Student: The target is a TorD/DmsD family molecular chaperone from Symbiobacterium terraclitae, and the binder is a 75-residue minibinder.

Target sequence: MSQAHITLAEVRLALFQLLQAAYAVPATPELAGALAEVAAAYGEALGCALPQLAPLEPGPDLAEFHRLFVGPERLVAPPYESVYVSPEPALMQEATFAVRSFYRRHGLTLGPERNEPDDHIAFELEFYARLQAGALAGAGEDLIEPQRRFLTEHLARWVPAFCGRIAEGSRSPFYRSLAALTRAVIQLDAEHLNPAAHAKEESTA

Starting design: MSDWYRDTFEYFRRRIEEALEEGDEESLKAYAFLLFVSLLNFEMNSSFESEDDDDDEEEEESVEFLENVLEKFFS

The predicted pose of the binder on its target:
């Protein structure tokens, strides 16, 4: 990829699509390999070093995916926004409602066969990737601002803490490195998409 | 248009066609991979109901397109 004429936006889309998959299902060697390749390309395009993925161990890491995110025991890193942003049960419904409303404003509704809450990391990352895909492919529609709002109002509020729980509690070098990568790219997006931070800098200059 | 997967498949197919016209083998490899990632993501991990038969048809066209490209230029 290093000699190709691909754009930053194209690699970023692939990265978030693969991150979404990595939290939706237990990672396979093919997914881990693709994610490592795309992450390397993204870091090269940005001119910065991103966390490198540790090797996947399919047997142990299958069990670790369930211990981290699925159960049946107490989850090490519950993959839901409300767990990290809502100290009380009533506030947990507000996070789920806000996320669902955001999806609906963009014409998207989760399918009936899904049993997870609307604020699951895999759904939020899929939605975020869909906004990126729309911005990339759609002429005349500005989806950058919705990306900034969704990042600011949702992903950036909780995903770093979610990744922190994985980093602290996971037995898997792969899932710890996946969390490090996820946190890094969310932070990069927060830095690059946040016009409030840029507006403050410009006004003080 | 709210049908982002269809537009994404068409976008990457066009990039592949441009790379072929320019003889840019590195870009061709990169875009073939990016199209593959988008197709896999759509088939395996799509959770939202905006999917329809048109998306399935566009996916099938793009898989066939990608297979033809890989056979012709990388076999």
């Amino acid at each position: 990829m290093s000699q190709a004429h691909i754009t930053l936006a194209e690699v970023r889309l692939a990265l978030f699509q693969l991150l979404q998959a990595a939290y939706a299902v237990p990672a396979t060697p093919e997914l881990a390999g693709a994610l490592a390749e795309v992450a390397a390309a993204y870091g090269e395009a940005l001119g910065c070093a991103l966390p490198q993925l540790a090797p996947l161990e399919p047997g142990p890491d299958l069990a670790e995916f369930h211990r981290l995110f699925v159960g049946p025991e107490r989850l090490v890193a519950p993959p839901y926004e409300s767990v990290y942003v809502s100290p009380e049960p009533a506030l947990m419904q507000e996070a789920t409602f806000a996320v669902r409303s955001f999806y609906r404003r963009h014409g998207l509704t989760l399918g009936p066969e899904r049993n997870e809450p609307d604020d699951h990391i895999a759904f939020e990352l899929e939605f975020y990737a869909r906004l990126q895909a729309g911005a990339l492919a759609g002429a005349g529609e500005d989806l950058i601002e919705p990306q900034r709002r969704f990042l600011t109002e949702h992903l950036a509020r909780w995903v770093p803490a979610f990744c922190g729980r994985i980093a602290e509690g996971s037995r898997s070098p792969f899932y710890r490195s996946l969390a490090a990568l996820t946190r890094a790219v969310i932070q990069l997006d927060a830095e690059h998409l946040n016009p409030a931070a840029h507006a403050k800098e410009e006004s003080t200059a | 248009m709210s049908d982002w997967y269809r537009d994404t498949f068409e976008y990457f197919r066009r990039r592949i066609e441009e790379a072929l016209e320019e003889g840019d083998e590195e870009s061709l490899k990169a875009y073939a991979f990016l199209l593959f990632v988008s197709l896999l993501n759509f088939e395996m991990n799509s959770s939202f109901e905006s999917e329809d038969d048109d998306d399935d048809e566009e996916e099938e066209e793009s898989v066939e397109f990608l297979e033809n490209v890989l056979e012709k230029f990388f076999s």

How does the design sit?

Tutor: Its second helix lies along the target, with binder Y31, F33, V37 and N41 meeting target I6, V38, L18 and Q17, respectively. Binder Y11, R15 and Y31 converge on target E10, while binder F48 nestles among target Y103, L108, L110 and F127. All structures and binding effects here are computed estimates, untested by experiment. Each round is compared with the reference, the best design so far.

Student: Would E26D, S38P, E49A and S50W be expected to raise or lower binding?

Tutor: Lower it sharply, most likely. Binder W50 reaches target L108, L110 and E126, but A49 loses the backbone hydrogen bond to target T109, and P38 loses serine's bond to target Q17. Proline may also distort the helix, though no mutation is isolated.

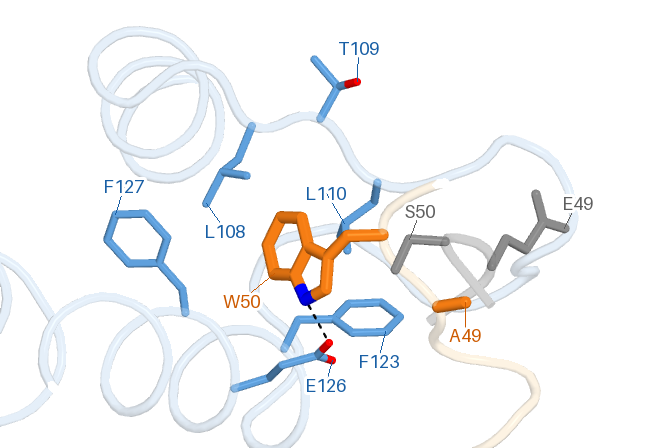
S50W and E49A near target L108, T109 and L110, with the old binder overlaid on the new pose, old side chains gray, new ones orange and target residues blue. Throughout, dashed lines are the polar contacts of just the one model drawn; the text follows the consensus of the predictions, so the two can differ.

Student: Give a verdict on F48Y: tighter, looser or the same?

Tutor: About the same, by prediction. The pose shifts, and the ring leaves its largely hydrophobic pocket to graze target V25. Binder M44 now rests on V25 and binder N45 hydrogen-bonds to target Q20, perhaps compensating. The reference stands.

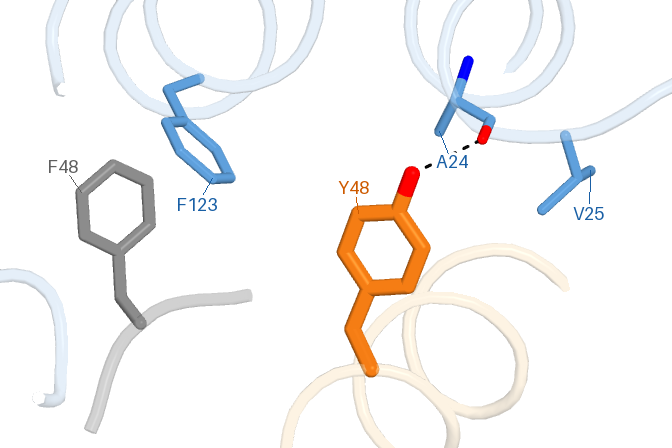
F48Y near target A24, V25 and F123, with the old binder overlaid on the new pose.

Student: What's the verdict on W4Y, Y11F, F12Y and L34Y?

Tutor: Unfavorable: much weaker predicted binding. Binder F11 lacks the hydroxyl that bonds to target E10, and binder Y12 only skims target E10, L13 and L136, where phenylalanine packs. These losses may outweigh new contacts from binder Y4 to target Q17 and binder Y34 to target V11.

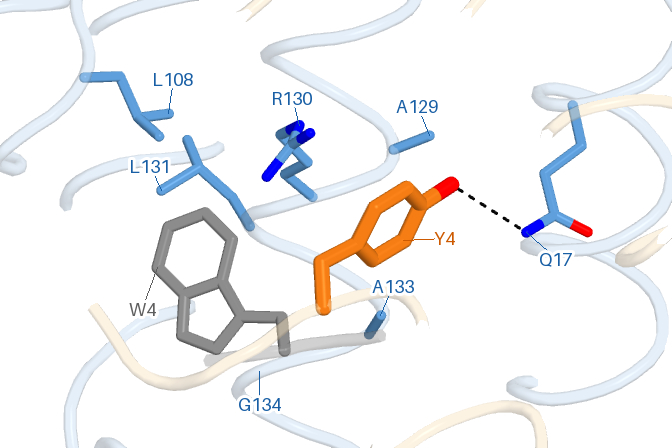
W4Y beside target Q17, R130 and A133.

Student: Should Y5K with D7Y raise or lower binding?

Tutor: Neither; predicted binding hardly moves. Binder position 5 stops packing against target R130, while binder Y7 picks up target A139, possibly an even trade. Neither is kept.

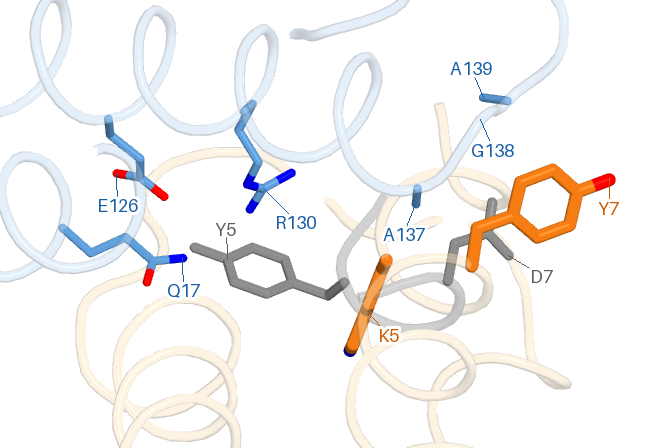
D7Y and Y5K with target R130, A137 and A139.

Student: Tighter, looser or the same with Y5S, S38I, N45K and E49R?

Tutor: Looser, as modelled. Binder R49 preserves the backbone bond to target T109, but binder S5 loses target R130. Binder positions 38, 41 and 45 also give up contacts with target Q17 and Q20, so disturbing that polar patch may be the cost.

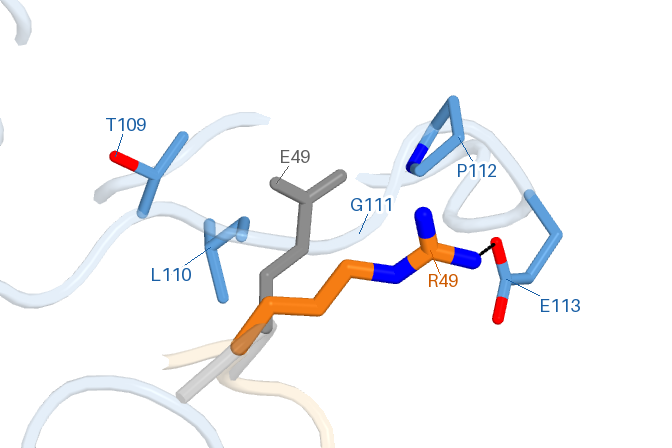
E49R alongside target T109, G111 and P112.

Student: What's the binding verdict on V37I?

Tutor: Favorable: stronger predicted binding, so V37I enters the reference. Like valine, isoleucine sits against target A14 and L18, and its extra carbon plausibly fills that hydrophobic spot better. The gain comes despite losses elsewhere, including binder S38's bond to target Q17.

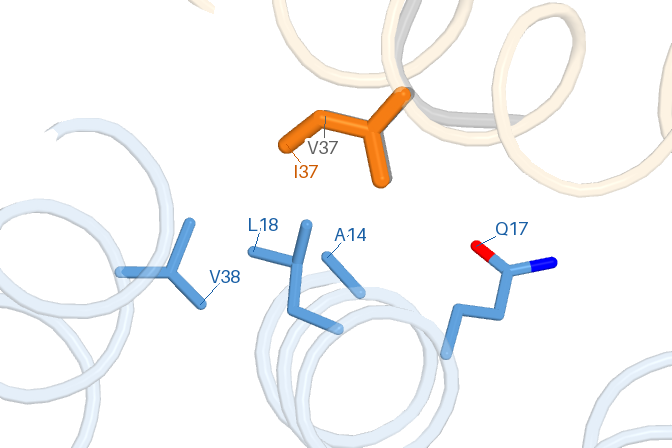
V37I among target A14, Q17, L18 and V38.

Student: Relative to this reference, would E49N raise or lower binding?

Tutor: Neither is expected, and it is set aside. Binder N49 stops leaning on target G111 but keeps the bond to target T109, which uses only backbone atoms.

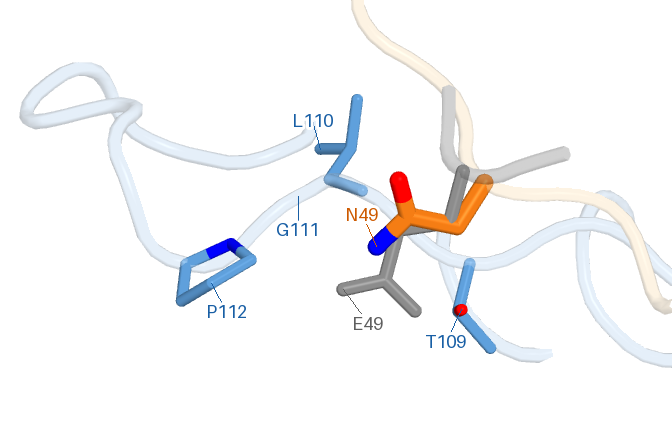
E49N beside target T109 and G111.

Student: Is D7N tighter, looser or the same?

Tutor: The same, by prediction. Charged or neutral, this binder side chain just brushes target A137, so little seems at stake. D7 stays.

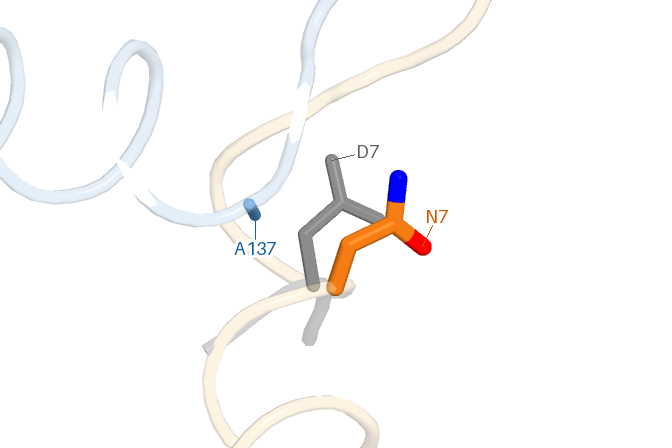
D7N near target A137.

Student: What's the verdict on M1H?

Tutor: Indifferent: no real predicted change. The binder's terminal methionine scarcely reaches target H106, and histidine finds no lasting partner. It isn't kept.

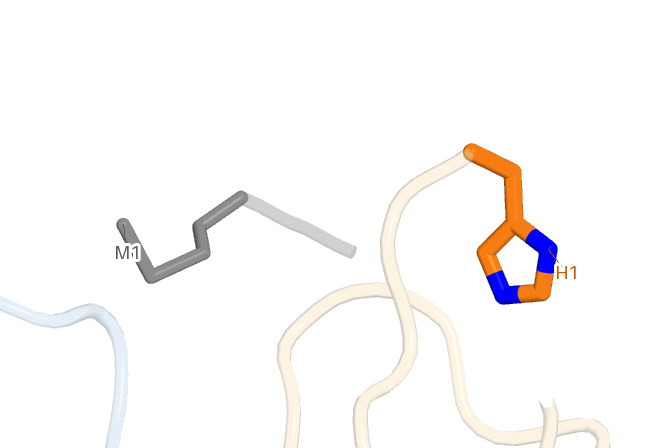
M1H, with the old binder overlaid on the new pose and no target residue close enough to draw.

Student: Would F36I raise or lower binding?

Tutor: Neither, the predictions suggest. Although next to binder I37, position 36 has no steady hold on the target with either side chain. The reference stands.

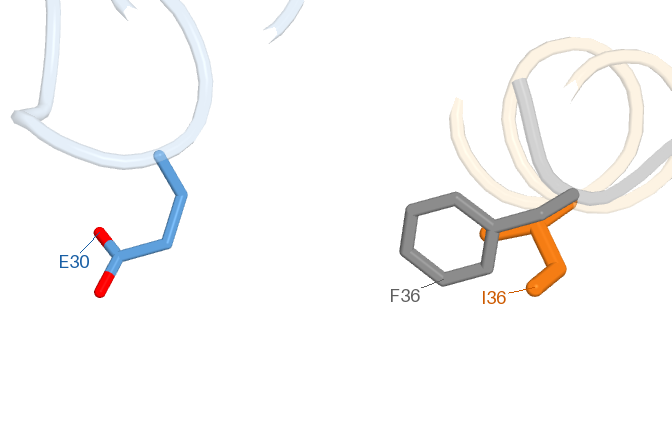
F36I with target E30.

Student: Give a verdict on L34D: tighter, looser or the same?

Tutor: Far looser, as computed. Binder L34 rests against target I6 and E10 in the reference, whereas aspartate hardly meets them, and binder I37 loses target A14. Replacing hydrophobic bulk with a negative charge beside a glutamate probably costs both packing and electrostatics.

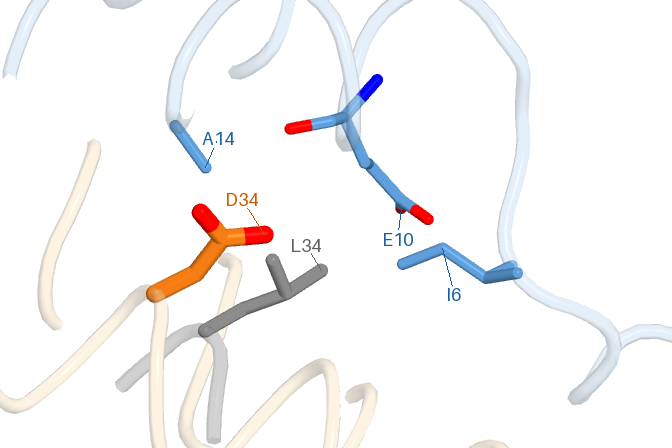
L34D beside target I6, E10 and A14.

Student: What's the verdict on S27D, S47K, E49F and S50E?

Tutor: Favorable: stronger predicted binding, and all four join the reference. Binder F49 settles against target L108, L110, F123 and E126, while binder E50 takes over the backbone bond to target T109. Binder D27 adds a hydrogen bond to target H5's side chain, although K47 loses serine's bonds to target G111 and E126. An aromatic ring plausibly suits that largely nonpolar patch, but the credit belongs to the set.

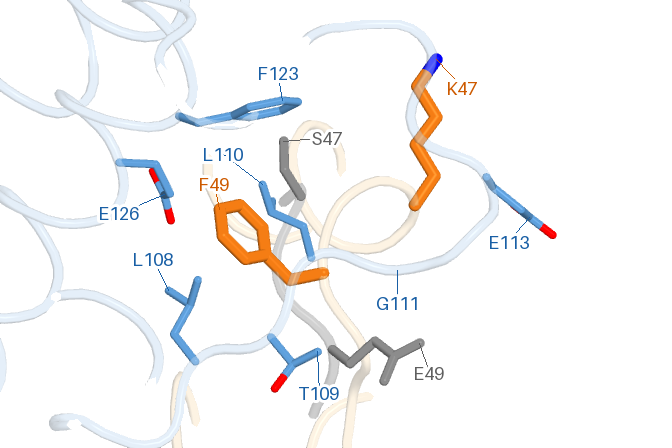
E49F and S47K with target L108, L110, F123 and E126.

Student: Would D27S, I37V, F49E and E50S raise or lower binding?

Tutor: Lower it greatly, by prediction. Binder position 49 trades its aromatic packing for the backbone bond to target T109, and position 50 disengages. Binder S27 holds target H5 only by its backbone, and binder V37 loses target Q17. These reversions leave just S47K, so that mutation alone cannot account for the reference's advantage.

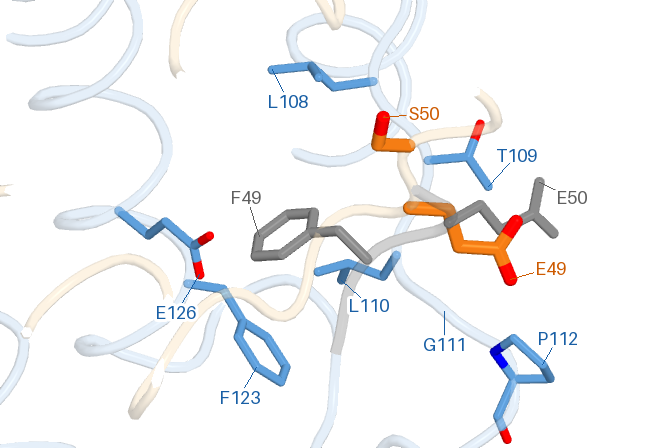
F49E and E50S near target L108, T109 and F123.

Student: Tighter, looser or the same with S38A?

Tutor: The same, as modelled. Alanine cannot make binder S38's hydrogen bond to target Q17, which suggests that bond is dispensable. S38 stays.

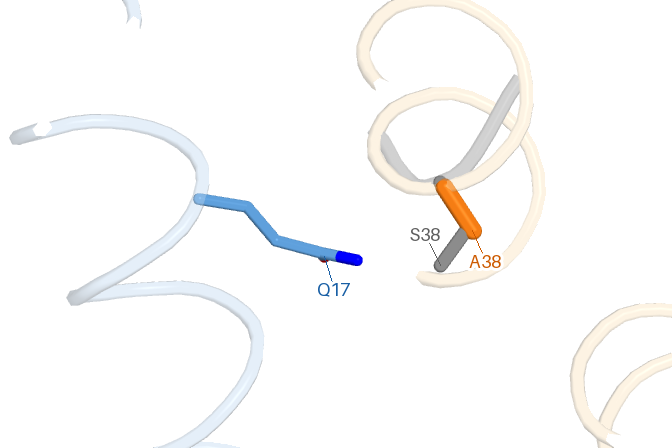
S38A next to target Q17.

Student: What's the binding verdict on E51I?

Tutor: Favorable: stronger predicted binding, and it is carried forward. Neither residue at this binder loop position touches the target consistently, so the contacts don't explain the gain.

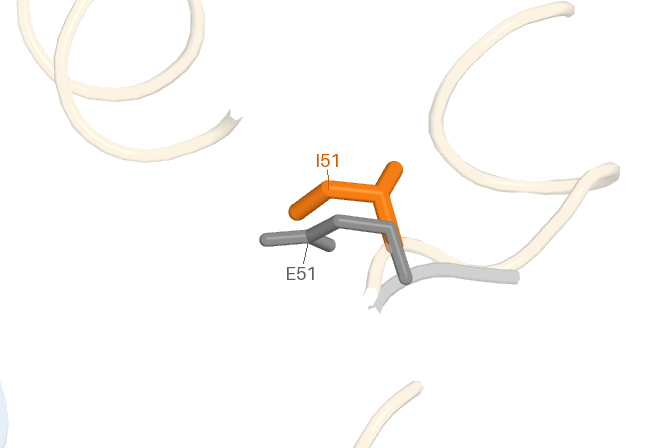
E51I, with no target residue close enough to draw.

Student: Would Y11N, I37F, N41R and F48V raise or lower binding?

Tutor: A steep drop is predicted. In the reference, these binder positions engage target E10, L18, E126 and F123, respectively. The mutant cannot be placed reliably on the target, so its contacts are unknown and no single mutation can be blamed.

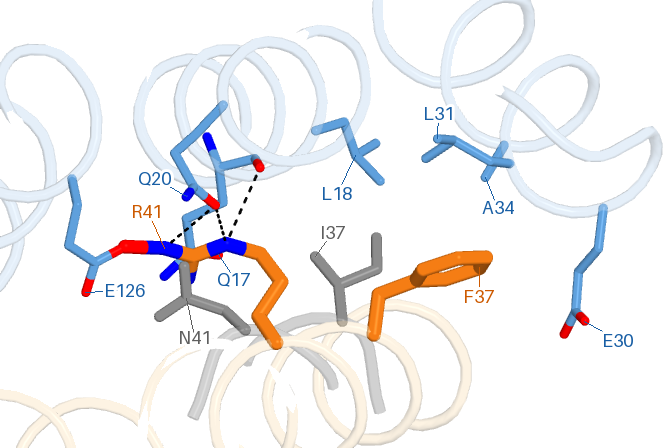
I37F and N41R with target Q17, L18 and E126.

Student: Give a verdict on D3N with D56K: tighter, looser or the same?

Tutor: Tighter, by prediction, and both are kept. Neither binder position has a lasting target contact before or after. Reducing the binder's considerable negative charge might help, but that is conjecture.

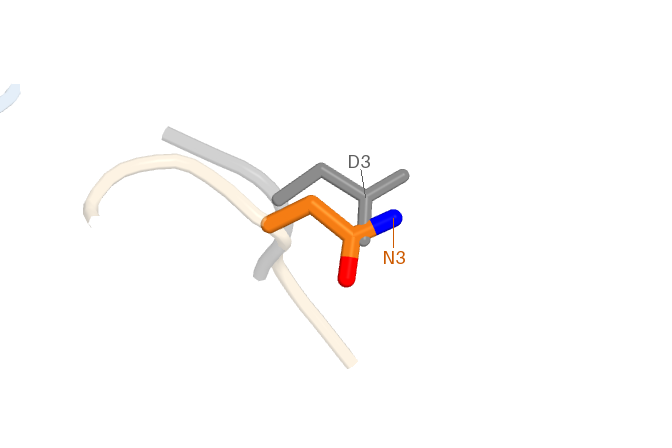
D3N, with no target residue near enough to show.

Student: Which design comes out best overall?

Tutor: The one carrying D3N, S27D, V37I, S47K, E49F, S50E, E51I and D56K. It is predicted to bind far better than the start, with a confidently modelled interface.

Final design: MSNWYRDTFEYFRRRIEEALEEGDEEDLKAYAFLLFISLLNFEMNSKFFEIDDDDKEEEEESVEFLENVLEKFFS

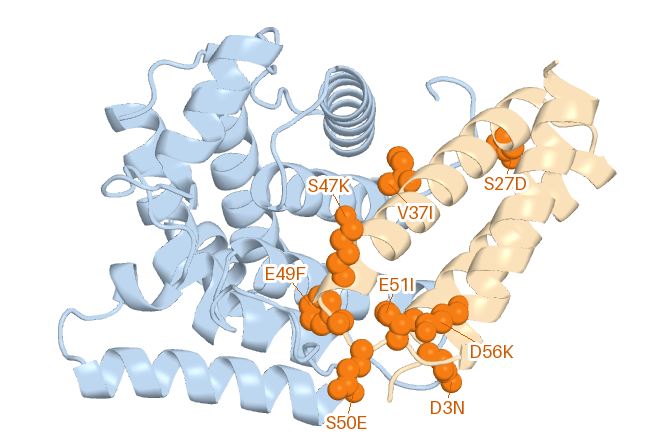
The final complex, with the target pale blue, the binder pale orange and side chains that differ from the start as orange spheres.

Student: So what does this target want from a binder?

Tutor: The predictions favor hydrophobic side chains along the binder's second helix: leucine at 34 by target I6, and isoleucine at 37 against target A14 and L18. Single mutations support both. As a group, they favor binder D27 bonding to target H5, F49 covering target L108, L110 and F123, and E50 pairing with target T109's backbone. The best model also surrounds target E10 with hydrogen-bond donors, binder Y11, R15 and Y31, sets binder F12 and F33 against target L13 and V38, and has fewer acidic residues away from the interface.

Binder positions 1, 7 and 36 tolerate the substitutions tried, and 38 accepts alanine. The predictions argue against aspartate at 34 and, less certainly because the mutations come in groups, against proline at 38, removing the hydroxyl at 11, or putting bulkier residues at 37 and 41.